Engineer: The target is a YciI family protein from Telluribacter: MLYVIHAYDYTDEQALQRRLEVRPQHLETVRQLKADGHFVIGGALLSPDDQMIGSMMVVDFADETSLRQWLDHDPYVQGRVWEKIDVKPFREAKV

The starting binder is a nanobody: QVQLVESGGGLVQAGGSLRLSCAASGRITGNYMIGWFRQAQGKEREFVATIFWSVPLTYYTNSVKGRFTISRDDATNTVYLQMNSLKPEDTAIYYCAALNIFDDYDKPDERTYSYWGQGTQVTVSS

What does the site look like, numbering each chain sequentially?

Analyst: The binder's CDR2 residues Phe52, Val55 and Leu57 cover a helical patch around target Leu16 and Leu20. In CDR1, Asn31 hydrogen-bonds to target Asp50. In CDR3, Ile101 and Phe102 lie against target Met52, Tyr105 rests on target Pro24, and Asp104 forms a salt bridge with target Arg31. All structures and binding changes here are computed predictions, not observations.

Engineer: What's the likely effect of V55M/D106I?

Analyst: Likely a large loss in binding. Binder Val55 sits against target Leu16 and Leu20, while Asp106 in CDR3 has no stable partner. The variant has no reliable pose. Methionine may be too long for that patch, but either edit could be responsible.

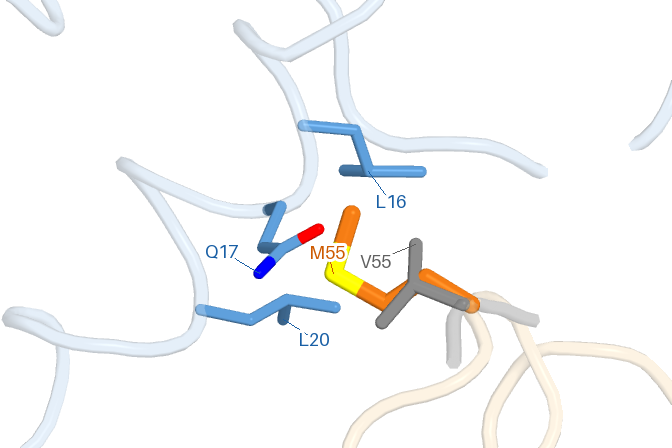
V55M laid onto the earlier pose near target Leu16, Gln17 and Leu20, with the old side chain gray, the new one orange and target residues blue. The close-ups each come from a single predicted structure, whose polar contacts are dashed; the description keeps to bonds found in a majority of the models.

Engineer: Does F52W/I101Q make this a weaker binder?

Analyst: Yes, it is predicted to be weaker. Binder Phe52 touches target Leu20, and Ile101 touches target Met52 while its backbone hydrogen-bonds to Arg23. The new pose is uncertain. A bulkier ring or a polar glutamine could each disturb these hydrophobic contacts.

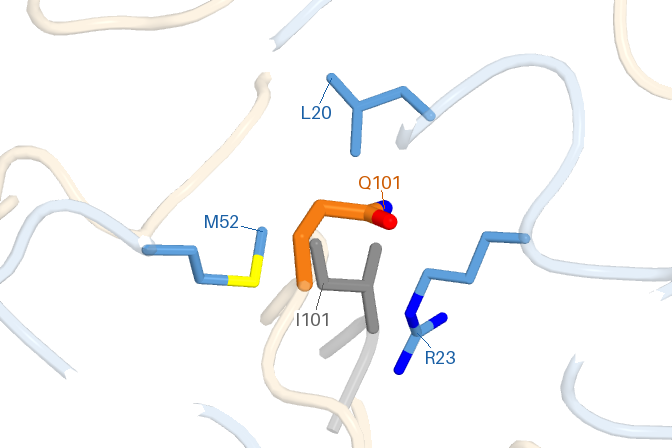
I101Q beside target Leu20, Arg23 and Met52.

Engineer: Is binding preserved, improved or reduced following V55I?

Analyst: Reduced, in the prediction. Isoleucine adds just one carbon to the binder's valine, yet no dependable pose emerges. I infer there is little spare room against target Leu16 and Leu20.

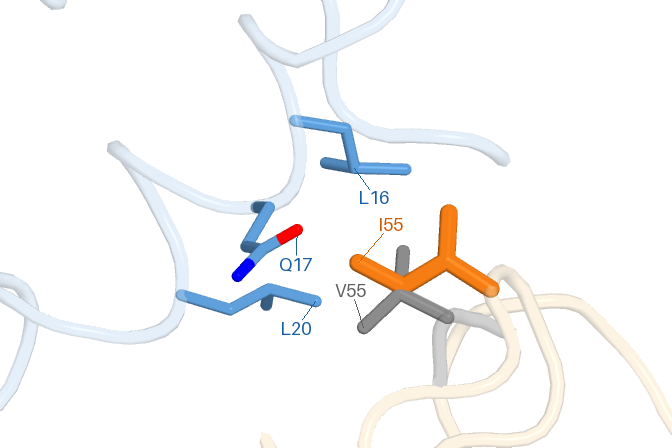
V55I beside target Leu16, Gln17 and Leu20.

Engineer: What should we expect from F52I/Y105L?

Analyst: Likely a large loss in binding, with no trustworthy pose. The binder gives up the aromatic rings that meet target Leu20 and Pro24. Branched side chains may cover those surfaces less well, though the two effects can't be separated.

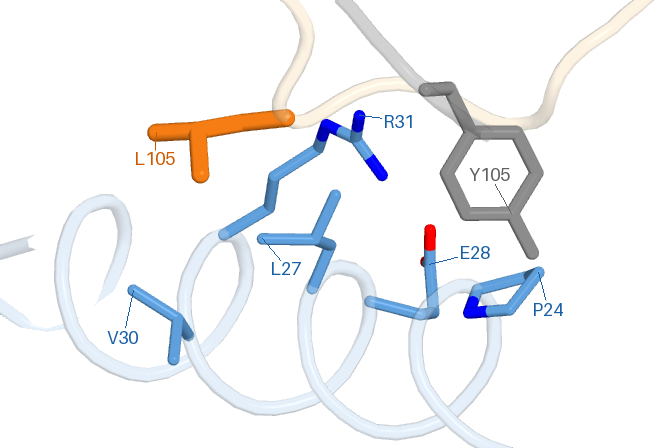
Y105L laid onto the earlier pose near target Pro24, Leu27, Glu28, Val30 and Arg31.

Engineer: Would N31P/F102Y/D106N weaken binding?

Analyst: Yes, the prediction is weaker, and the pose is unresolved. Proline cannot donate hydrogen bonds to target Asp50 as binder Asn31 can. Tyrosine adds a hydroxyl where Phe102 meets hydrophobic target Leu46 and Met52. Either could hurt, as could neutralizing Asp106, despite its lack of contacts.

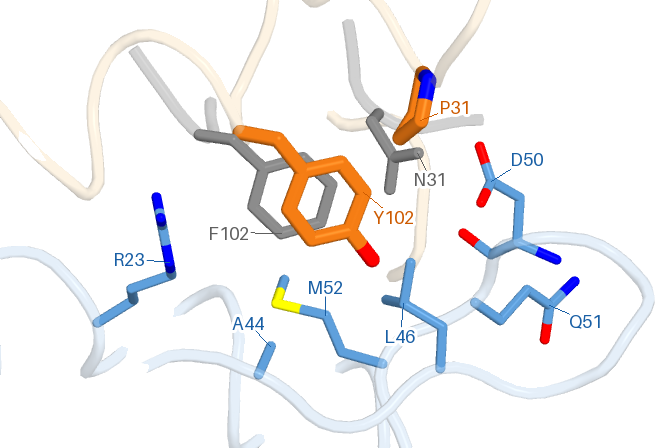
F102Y and N31P laid onto the earlier pose near target Arg23, Leu46, Asp50 and Met52.

Engineer: Does S54A/D106Y preserve, improve or reduce binding?

Analyst: Predicted binding is roughly preserved. Binder Ser54 in CDR2 grazes target Leu16 and Leu20, and alanine grazes only Leu16. Tyr106 gains contact with target Pro24 and hydrogen bonds to Arg23 and the Leu20 backbone. However, Ile101 leaves target Met52 and Asp104 loses its salt bridge, so gains and losses may cancel. The starting design remains the running best.

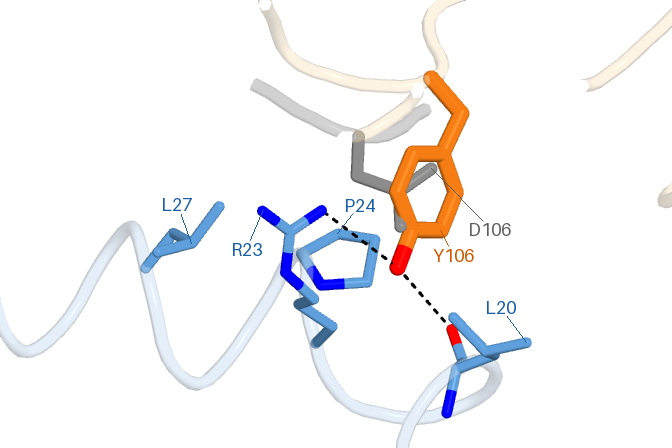
D106Y beside target Leu20, Arg23, Pro24 and Leu27.

Engineer: What's the likely effect of S54I/F102Y/Y105R?

Analyst: Likely a large loss in binding, without a reliable pose. The binder gains bulk near target Leu16 and a hydroxyl near Leu46. It also trades its ring on target Pro24 for a positive charge, which nearby Arg23 and Arg31 might repel. No single edit can be blamed.

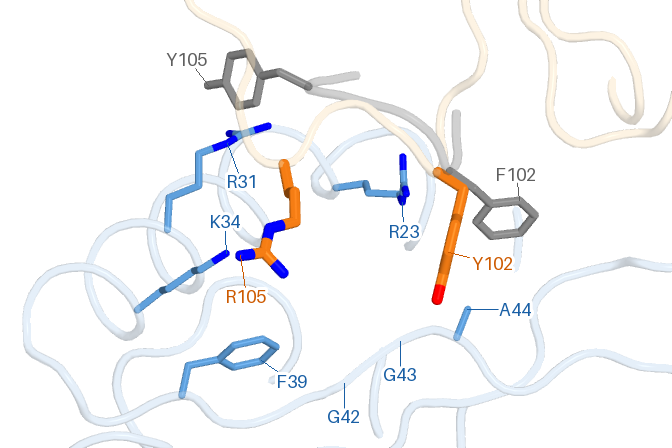
F102Y and Y105R laid onto the earlier pose near target Arg23, Arg31, Lys34 and Phe39.

Engineer: Is the binder weaker with G30K?

Analyst: Not weaker; it is predicted to be stronger. Binder Gly30 in CDR1 has no stable contact, whereas lysine brushes target Asp49 and Gln51, plausibly drawn to that acidic loop. Elsewhere, Pro56 gains contact with target Gln17, Ile101 reaches target Leu20, and Tyr105 hydrogen-bonds to the Leu20 backbone. This becomes the running best.

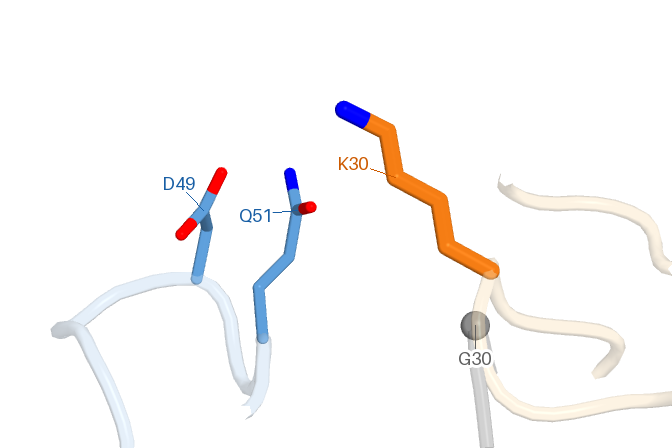
G30K beside target Asp49 and Gln51.

Engineer: Is binding preserved, improved or reduced following M33I/I101V/R111K?

Analyst: Improved, by prediction, so all three carry forward. Binder positions 33 in CDR1 and 111 in CDR3 have no lasting target contact before or after. Val101 keeps the backbone hydrogen bond to target Arg23 but loses isoleucine's packing against Leu20 and Met52. Binder Lys30 now forms a salt bridge with target Asp49, but the edited residues' own contacts don't explain the gain.

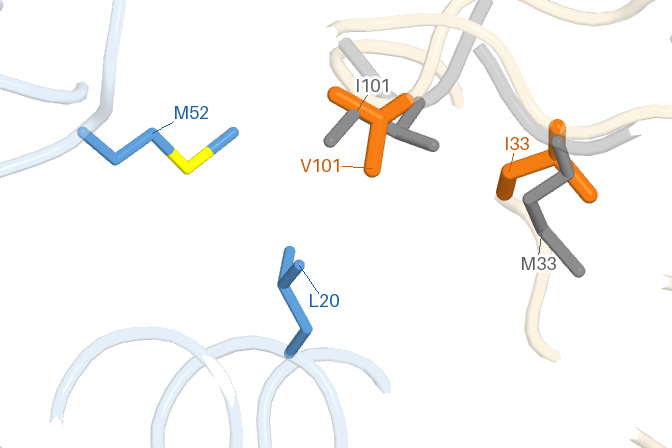
I101V and M33I, with target Leu20 and Met52.

Engineer: What is K30G/W53L/V101I likely to do?

Analyst: Likely cause a large loss in binding, and the pose becomes uncertain. Glycine removes the salt bridge to target Asp49, and isoleucine restores bulk near target Arg23. Binder Trp53 has no stable target contact but might support CDR2. Since the starting design has a pose with both Gly30 and Ile101, W53L is a suspect, though it isn't isolated.

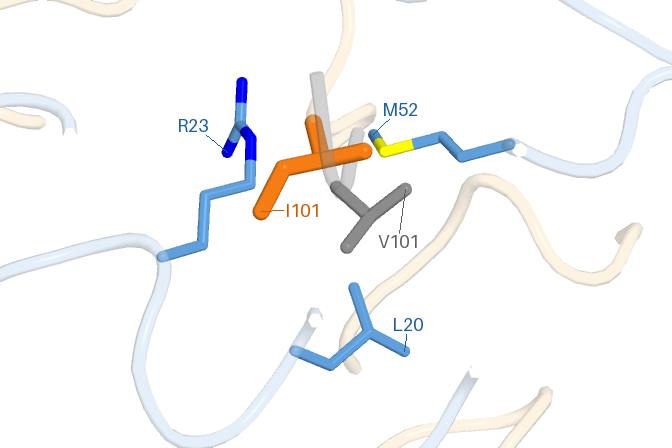
V101I laid onto the earlier pose near target Leu20, Arg23 and Met52.

Engineer: Does N100S make this a weaker binder?

Analyst: No, a stronger one in the prediction, and it is the new running best. Neither asparagine nor serine at this CDR3 position keeps contact with the target. The smaller side chain may help the loop settle, but the contacts offer no explanation.

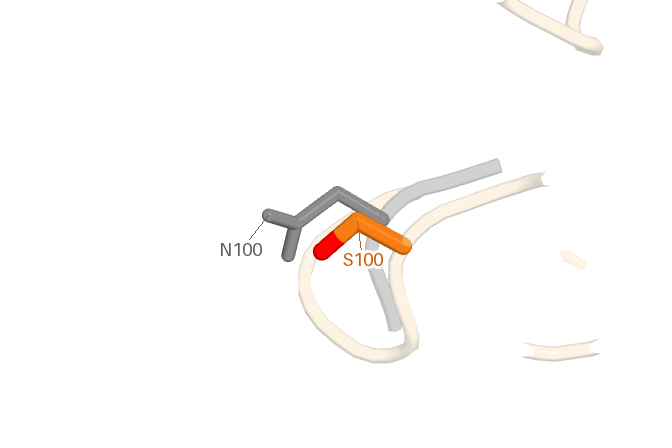
N100S, with no target residue close enough to draw.

Engineer: Is binding preserved, improved or reduced with V55M alone?

Analyst: Greatly reduced, as modelled. Methionine touches target Leu16, Gln17 and Leu20, just as valine does. Binder Val101 gains contact with target Met52, but Pro56 and Leu57 both lose Gln17. The longer side chain may push its CDR2 neighbours off the helix, consistent with the limited room that V55I suggests.

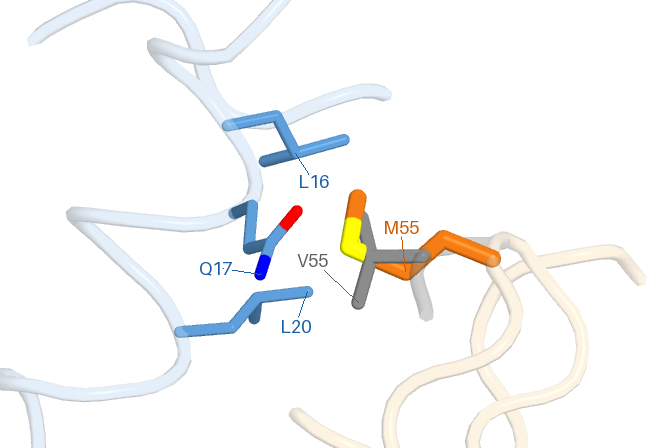
V55M beside target Leu16, Gln17 and Leu20.

Engineer: What's the likely effect of L99I/S114K?

Analyst: Likely a gain in binding, making this the running best. Neither CDR3 position holds a target contact before or after, but binder Val101 now packs against target Leu20. An indirect effect on loop shape is plausible, though neither edit can be credited alone.

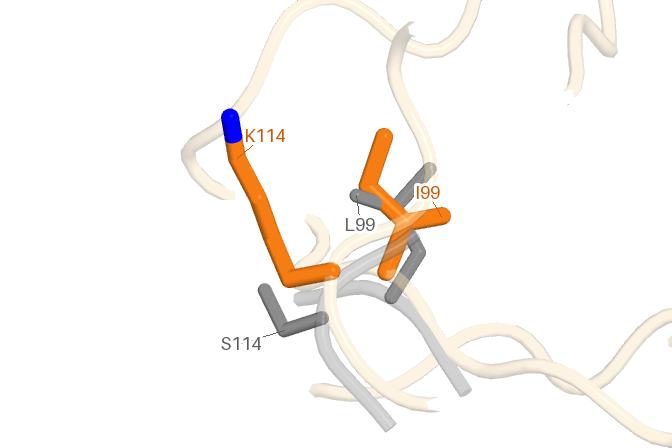
L99I and S114K, with no target residue close enough to draw.

Engineer: Would D106Y by itself weaken binding?

Analyst: Yes, predicted binding is weaker. In the running best, binder Asp106 rests against target Pro24. Tyrosine does too, without the hydrogen bonds it makes in the S54A/D106Y design. Losing a negative charge near the target's arginines might matter, but the contacts don't settle it.

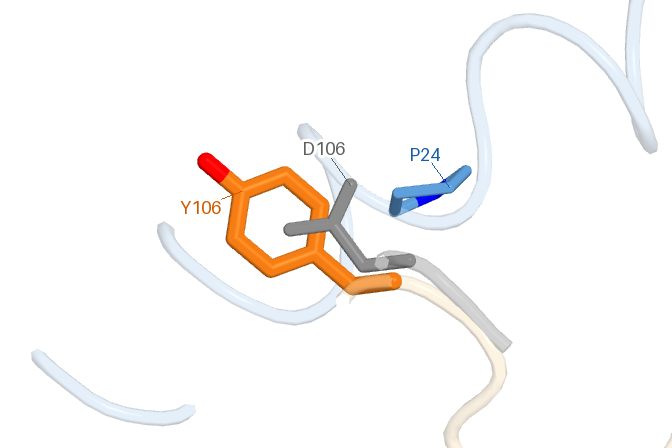
D106Y beside target Pro24.

Engineer: Does D106Y/P108M preserve, improve or reduce binding?

Analyst: It reduces predicted binding. Binder Tyr106 only skims target Pro24, where aspartate packs against it. Position 108 in CDR3 has no stable contact as proline or methionine, and changing it doesn't rescue the tyrosine.

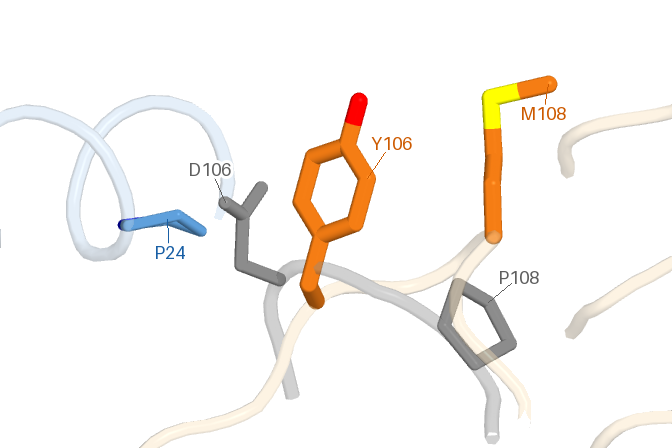
D106Y and P108M, with target Pro24.

Engineer: What's the likely effect of L57I?

Analyst: Likely no real change. Both side chains at this CDR2 position lie against target Gln17, Leu20 and Glu21, suggesting that the surface accepts either branching pattern. The running best keeps leucine.

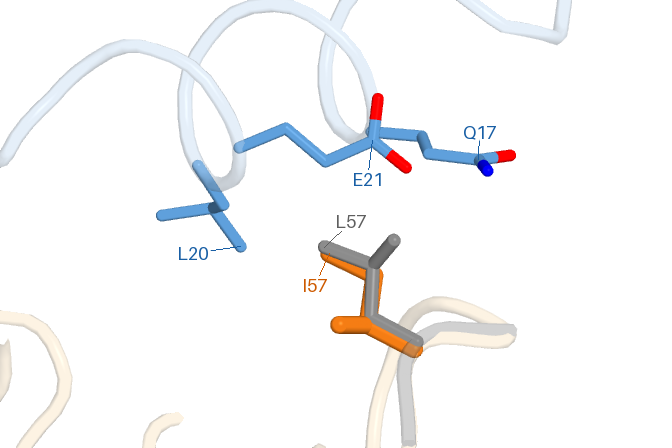
L57I beside target Gln17, Leu20 and Glu21.

Engineer: Which design is best overall?

Analyst: The one carrying G30K/M33I/L99I/N100S/I101V/R111K/S114K. It is predicted to bind far better than the start, with moderate confidence in its interface.

Its sequence is: QVQLVESGGGLVQAGGSLRLSCAASGRITKNYIIGWFRQAQGKEREFVATIFWSVPLTYYTNSVKGRFTISRDDATNTVYLQMNSLKPEDTAIYYCAAISVFDDYDKPDEKTYKYWGQGTQVTVSS

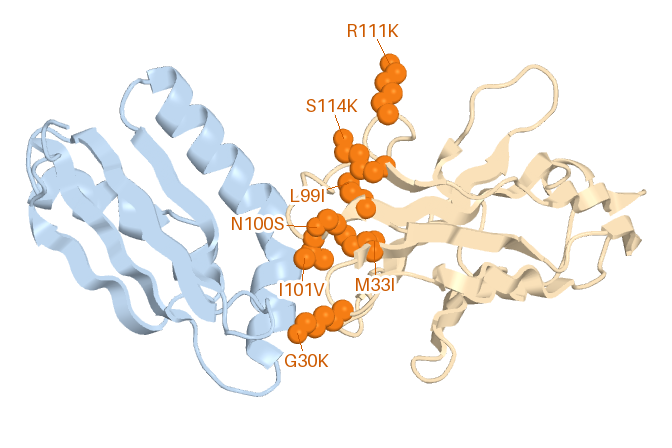
The whole final complex, with the target pale blue, the binder pale orange and side chains that differ from the start as orange spheres.

Engineer: What does this target want from a binder?

Analyst: The predictions favor close hydrophobic cover of target Leu16, Gln17 and Leu20, supplied by binder Phe52, a compact Val55, Pro56, and leucine or isoleucine at 57. At the target's acidic loop, they favor a positive Lys30 for Asp49 and a hydrogen-bonding Asn31 for Asp50.

In CDR3, the backbone of binder residues 101 to 103 hydrogen-bonds to target Arg23. The favored side chains are a small hydrophobic Val101 on target Leu20, aromatic Phe102 on Leu46 and Met52, acidic Asp104 for Arg31, and Tyr105 and Asp106 on Pro24. Positions without direct contact matter too, as Ser100 shows.

The predictions argue against enlarging binder Val55 or putting tyrosine at 106 in the best design. Replacing the aromatics at 52, 53, 102 or 105 also looks risky, although that evidence comes only from combined edits.